# Side-chain replacements in a minibinder against Macrostomum lignano profilin

The starting design, an 88-residue minibinder, lay against profilin from Macrostomum lignano mainly through its first and fourth helices. All structures and outcomes here were model predictions, and experiments might show different effects on binding.

Target sequence: MSWDSILHSMLQSDCINRAALAGRDGLIWSATPDFQPTQQEILNLVNYCEGESASPASFTLAGRRYLTLRRLEGCIDGKFSQDVASVALTLNCVVVGAYVAPAETPLTAPPAQHKQSNSLQQCQQQPNRSEKVHQTVMNVRLYLRENGF

Starting design: RRRSKGSRYSIRSILMQLRFMLRAARKKGKASEEMLRLMRRIIRAIKKKNFDKIREVYRKLMKQAKKQKDMYLKVLVQFLRMVLRLEQ

In silico complex, binder last:
């Protein structure tokens, strides 16, 4: 088992398309190529999870800002628009799982459009994604703890 | 100004974590005998506060960890780095 294989297992979930595994010293051991948290970003998260008791209003991962949803023992969850992230600590590791929404912006007007008065149901297209990302990250944390990490 | 509460690691706590990892590595059977011997050698060097030896091992493992994907190497390098930052 390698750090890359653990990263890949997170990416196989339907709810995570960006991930990183780092040491508690902030150095990345494995990460999605387009999602590379900096050492300082990781160190800040370690402090937020175990340092001062006050929850930060927001945090940053790979240059992306997240509003803090909640902080629990050894973990912190964040959200920004359709993006979500979950961070969890083990004794030696930092586990990061995130969903980065695809950037879809029509540059030209499509020839066919469907205007529907029932578009209010589009808000329900994101059921519990934050919780699914959180649980996947927690499962990896559990696995790592059980193996001495 | 922030207090340095984030620096909770001590030589004692690093040794506790290393011993825990060694125990788990032996129980799960996922570490080679060579890796287990390396962990024990590192524990002894840290217990004796032999920083010259710790620095020597750190440099060797840094090079090895770039070439190999063994999960324990990354963690051992982190432990050694933490110990060296605690050197007086």
């Amino acid at each position: 088992m390698s750090w890359d294989s653990i990263l890949h297992s997170m990416l196989q979930s339907d709810c995570i398309n960006r991930a990183a595994l780092a040491g508690r010293d902030g150095l990345i051991w494995s990460a999605t190529p387009d999602f590379q948290p900096t050492q300082q970003e990781i160190l800040n998260l370690v402090n937020y999870c175990e340092g001062e008791s006050a929850s930060p209003a927001s945090f940053t991962l790979a240059g992306r800002r997240y509003l803090t949803l909640r902080r629990l023992e050894g973990c912190i969850d964040g959200k920004f628009s359709q993006d979500v992230a979950s961070v969890a600590l083990t004794l030696n590791c930092v586990v990061v799982g995130a969903y980065v929404a695809p950037a879809e912006t029509p540059l030209t007007a499509p020839p066919a459009q469907h205007k529907q008065s029932n578009s209010l149901q589009q808000c329900q297209q994101q059921p519990n994604r934050s919780e699914k990302v959180h649980q996947t990250v927690m499962n990896v944390r559990l696995y790592l703890r059980e193996n001495g990490f | 100004r922030r207090r340095s509460k984030g620096s909770r690691y001590s030589i004692r706590s690093i040794l506790m974590q290393l011993r825990f990892m060694l125990r788990a590595a032996r129980k799960k059977g996922k570490a080679s005998e060579e890796m287990l011997r390396l962990m024990r050698r590192i524990i002894r060097a840290i217990k004796k506060k032999n920083f010259d030896k710790i620095r020597e091992v750190y440099r060797k493992l840094m090079k090895q960890a770039k070439k190999q994907k063994d999960m324990y190497l990354k963690v051992l390098v982190q432990f050694l780095r933490m110990v060296l930052r605690l050197e007086q």

On binder helix 4, M71, Y72, K74 and V75 covered a largely nonpolar target patch including W3, W29 and F149, while Q78 and R81 reached the loop around target D25. Helix 1 met target L91 and the C-terminal residues. Each trial was compared with the parent sequence, the best design up to that point.

## 1. G6K and M71P

Binder loop residue G6 grazed target N47, while M71 contacted target M1, S2, W3, I6 and F149. The replacements were predicted to be tolerated, but were not kept. K6 found no lasting partner. P71 lost target S2 and I6 but retained the other contacts, including a backbone hydrogen bond to W3, which may have sufficed.

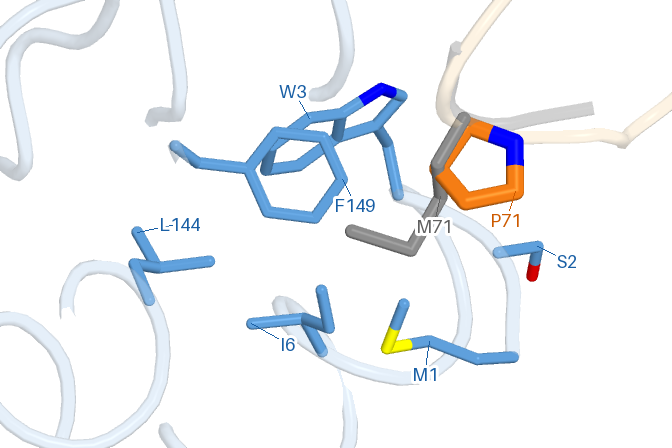
M71P beside target M1, S2, W3, I6 and F149, with the old side chain gray, the new one orange and target residues blue. Throughout, dashed lines are the polar contacts of just the one model drawn; only those that persist from model to model count as bonds in the text.

## 2. A24V and M71P

Binder A24, on helix 1, lightly touched target N147 and G148; M71 sat against the target's N-terminus and F149. Predicted binding was much weaker. The binder moved, leaving V24 brushing target L91 and P71 brushing G148. Since trial 1 accommodated proline, the combination may have been responsible.

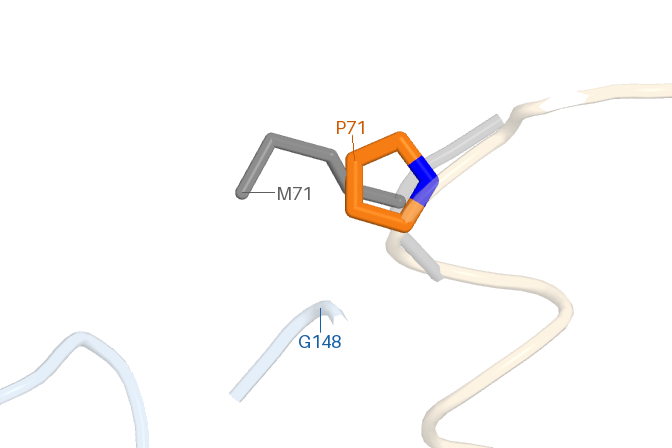
M71P near target G148, with the old binder laid onto the new pose.

## 3. Y9A and Y72R

Binder loop residue Y9 hydrogen-bonded to target R24, and Y72 rested against target F149. The modelled interface deteriorated. R72 still reached F149, but A9 had no partner. Losing either the hydrogen bond or the aromatic ring at position 72 could have accounted for this.

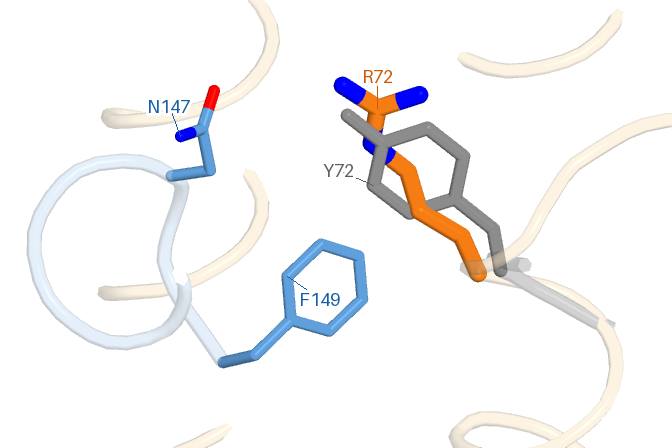
Y72R beside target N147 and F149.

## 4. Y9F and Y72M

The same binder tyrosines, partners of target R24 and F149, became nonpolar residues. The result was a predicted loss. M72 stayed against F149, whereas F9, lacking the hydroxyl, left R24. Trials 3 and 4 shared that missing bond, but neither separated it from the change at position 72.

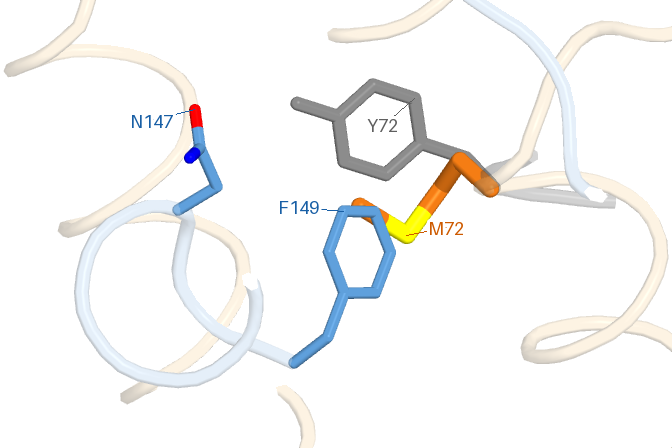
Y72M beside target N147 and F149.

## 5. Y72M and Q78V

Binder Y72 touched target F149. Q78 lay against target G23, D25 and W29 and hydrogen-bonded to the backbone of R24, D25 and N92. The pair was predicted to be severely damaging, and the binder could not be placed reliably. Y72M had accompanied a smaller loss in trial 4, suggesting a role for valine's inability to form side-chain hydrogen bonds.

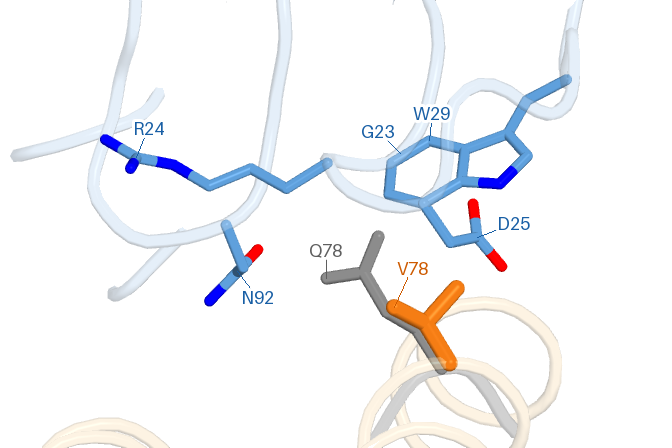
Q78V with target G23, R24, D25, W29 and N92.

## 6. Q78D and R81L

Binder Q78 bonded to the target backbone, and R81, a helical turn away, formed a salt bridge with target D25. A large predicted loss followed. D78 hydrogen-bonded to target N92 but brought negative charge close to D25, while L81 merely rested against D25. Exchanging attraction for repulsion probably contributed.

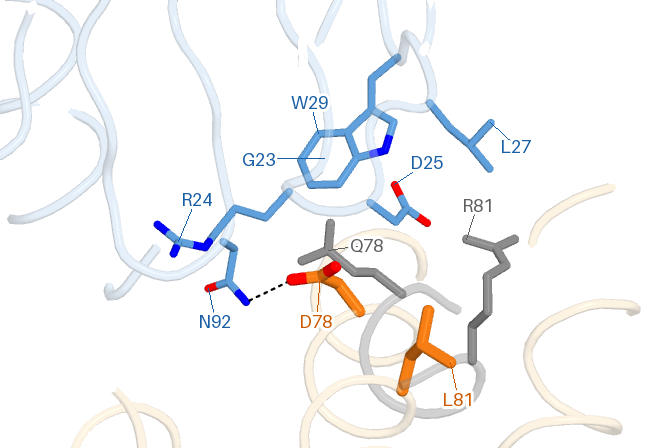
Q78D and R81L around target R24, D25, W29 and N92.

## 7. R2H and M71P

Binder loop residue R2 had no persistent partner, while M71 contacted the target's N-terminus and F149. Predicted binding was essentially unchanged, and the parent sequence stayed. H2 remained unengaged. P71 again held target M1, W3 and F149, suggesting that a compact nonpolar ring could serve here while the pose held.

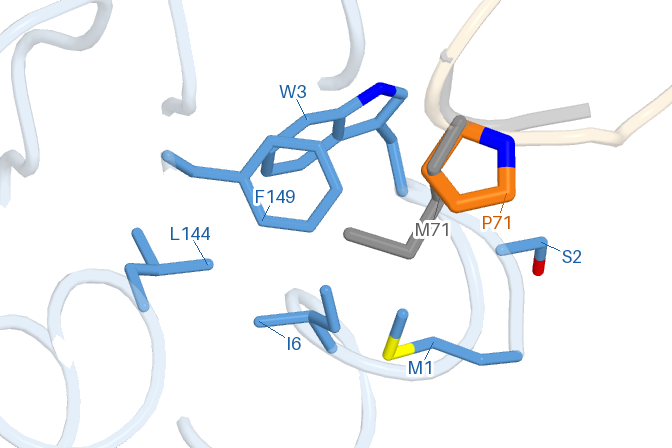
M71P beside target M1, S2, W3, I6 and F149.

## 8. K28L and Q78D

Binder K28, on helix 1, leaned against target E146, and Q78 engaged the D25 loop. Predicted binding was far weaker, with no dependable arrangement of the complex. As in trial 6, aspartate may have been too short, and unfavorably charged, to replace glutamine's amide.

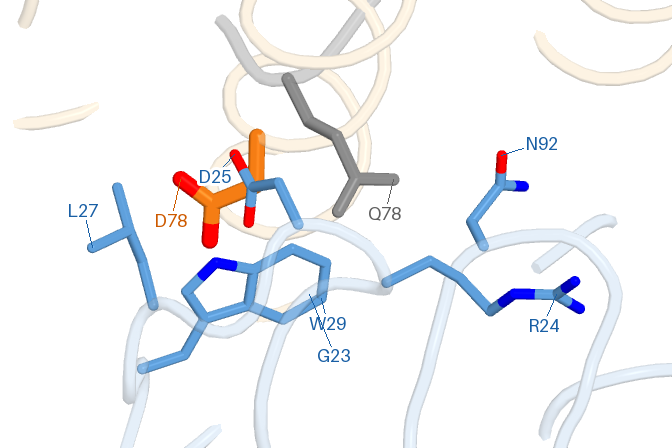
Q78D near target R24, D25, W29 and N92, with the variant laid onto the earlier design's pose.

## 9. A24H and K28L

Binder A24 skimmed target N147 and G148, and K28 contacted target E146. The modelled interface held about level, so neither replacement was adopted. H24 settled against G148 and L28 against N147, perhaps offsetting lost contacts, including binder F79 with target N92. This tolerance pointed toward Q78D as the main liability in trial 8.

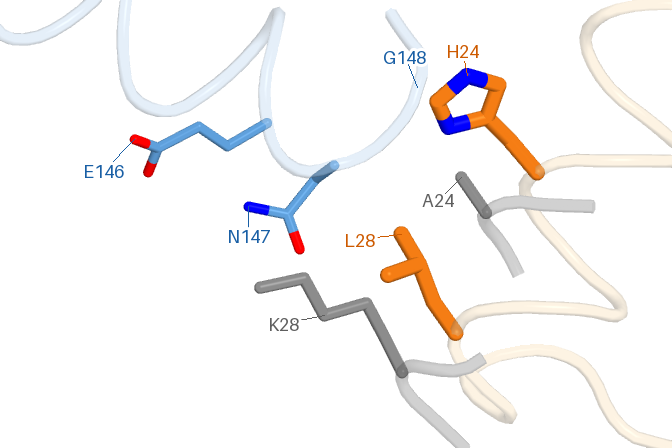
A24H and K28L beside target E146, N147 and G148.

## 10. A24V and Y72H

Binder A24 only just reached target N147 and G148, while Y72 lay against target F149. The modelled interface improved, and this variant became the parent sequence. V24 made fuller contact with N147 and G148, and H72 kept an aromatic ring against F149. Valine may have filled spare room, but neither replacement was isolated, and trial 2 suggested that its effect depended on context.

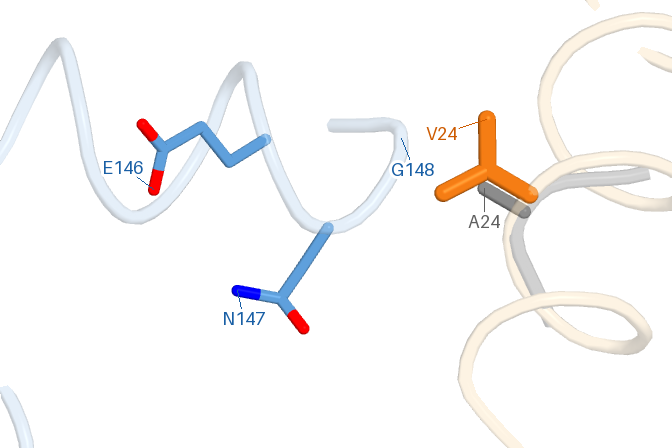
A24V beside target E146, N147 and G148.

## 11. M21L and Q78G

Binder M21, on helix 1, touched target F149, and Q78 still bonded to the backbone of target R24, D25 and N92. The predicted loss was large, and no trustworthy binding mode emerged. Glycine removed the amide and could have loosened helix 4, although leucine's share remained unknown.

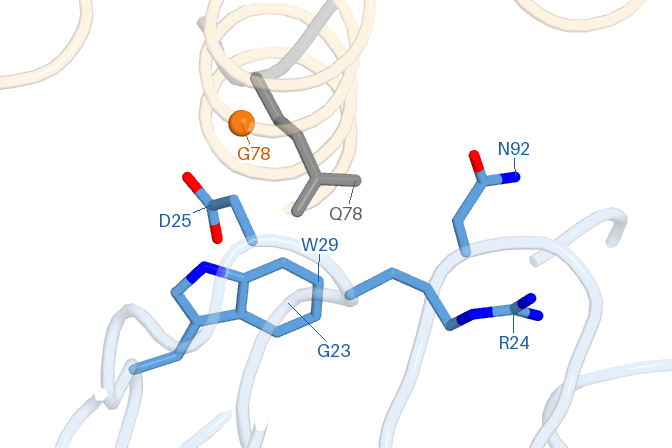
Q78G with target G23, R24, D25, W29 and N92.

## 12. R8H and D70Y

Binder R8 lay against target R24 despite their shared charge, and D70 had no regular partner; both were loop residues. These replacements were predicted to be damaging. H8 left the interface and Y70 only grazed target M1. Removing a likely repulsion brought no net benefit, and the contacts offered no clear explanation.

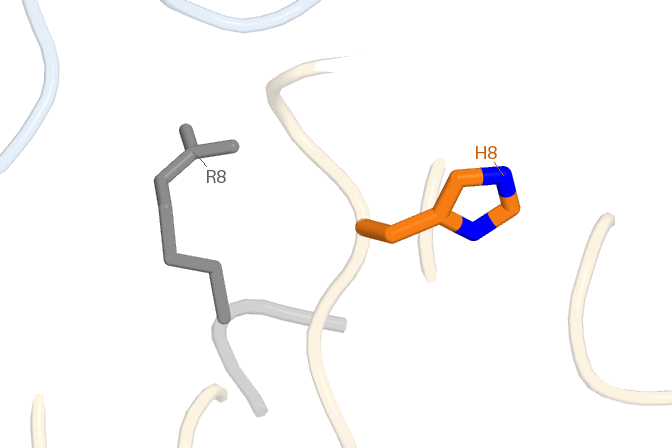
R8H, with the old binder laid onto the new pose and no target residue close enough to draw.

## 13. K30H and D70W

Binder loop residue K30 hydrogen-bonded to target Y143, while D70 was unengaged. Predicted binding was weaker. H30 touched target M1 and bonded to N147, W70 skimmed M1, S2 and W3, and binder K69 gained a salt bridge with target D4. These additions did not explain the decline, though trial 12 had also put a bulky ring at position 70.

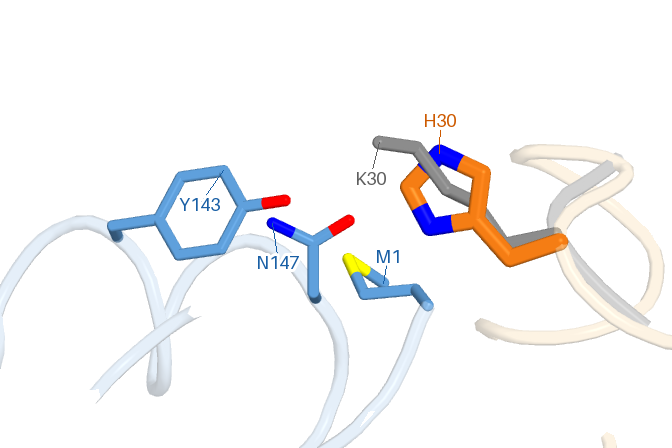
K30H with target M1, Y143 and N147.

## 14. K30R and R81Q

Binder K30 bonded to target Y143, and R81 paired with target D25. The modelled interface deteriorated sharply. The binder repositioned, with R30 bonding to target N147 and Q81 making no lasting contact. As in trial 6, losing the salt bridge was a plausible contributor.

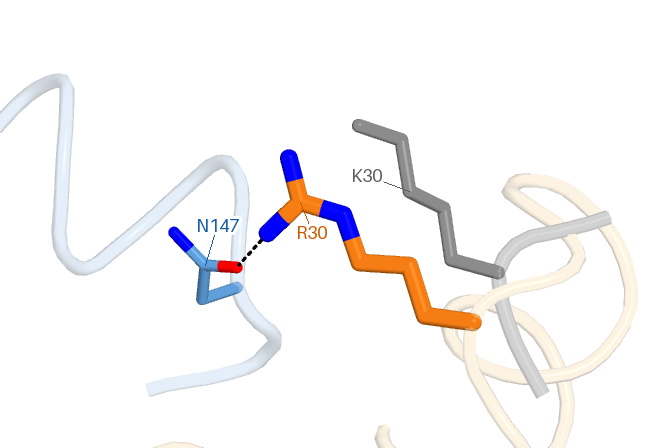
K30R near target N147, with the old binder laid onto the new pose.

## 15. K69Y and V75A

Binder loop residue K69 touched target S2, and V75 nestled among target W29, N92 and F149. The pair gave a predicted loss. Y69 only brushed target M1, and A75 retained F149 alone. Alanine probably left the nonpolar patch underfilled, though tyrosine could also have mattered.

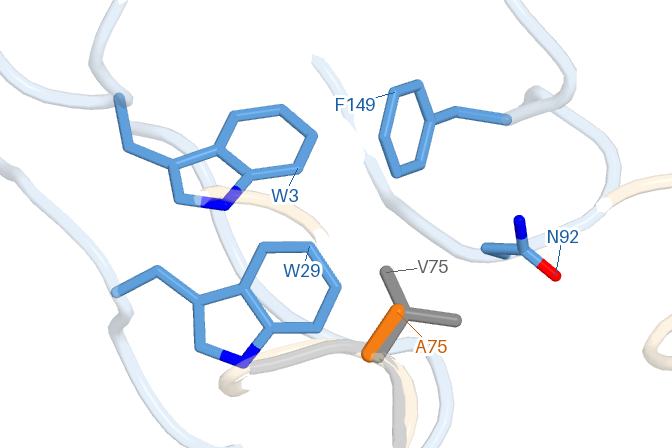
V75A among target W3, W29, N92 and F149.

## 16. Q17R and V57A

Binder Q17, on helix 1, contacted target L91, while V57, on helix 3, had no stable target contact. The replacements were predicted to be advantageous and were carried forward. R17 kept L91 but approached the like-charged target R24, and A57 stayed out of contact. Binder R8 no longer sat near R24, and K28 gained a hydrogen bond to the target E146 backbone. These indirect changes may have helped, but the cause remained unclear.

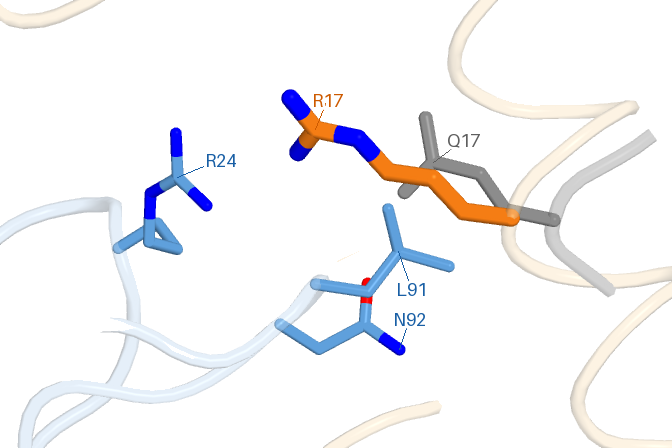
Q17R with target R24, L91 and N92.

## The resulting design and the target's preferences

The best design came from trial 16 and carried Q17R, A24V, V57A and Y72H. Its interface was confidently modelled, and predicted binding was much stronger than at the start.

Final design: RRRSKGSRYSIRSILMRLRFMLRVARKKGKASEEMLRLMRRIIRAIKKKNFDKIREAYRKLMKQAKKQKDMHLKVLVQFLRMVLRLEQ

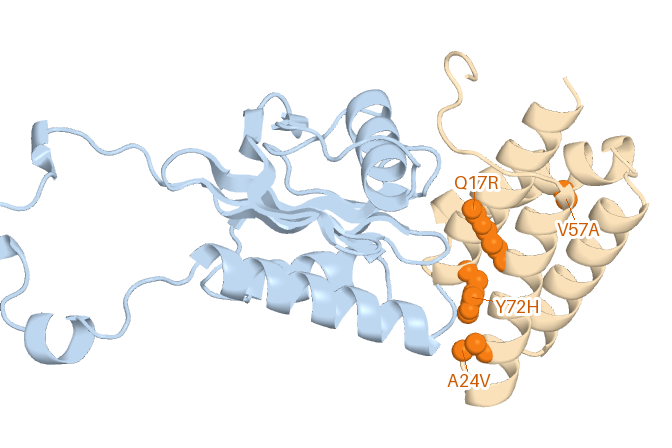
The whole final complex, with the target pale blue, the binder pale orange and side chains differing from the start as orange spheres.

The predictions favored glutamine at binder position 78, bonding to the backbone of target R24, D25 and N92, and arginine at 81, opposite target D25. Every variant altering either suffered a large predicted loss, though always with a second replacement present.

They also favored nonpolar coverage of target W3, W29 and F149 by binder M21, M71, V75 and the aliphatic stem of K74, with histidine at 72 beside F149. On helix 1, the preferred design placed F20 and V24 against target G148, R17 against L91 and K28 at E146, with loop residue K30 bonding to N147.

The predictions argued against acidic or amide-free residues at binder position 78, loss of positive charge at 81 and proline at 71 combined with valine at 24. More tentatively, they disfavored shrinking V75, removing Y9's hydroxyl or adding bulky aromatics at 69 and 70.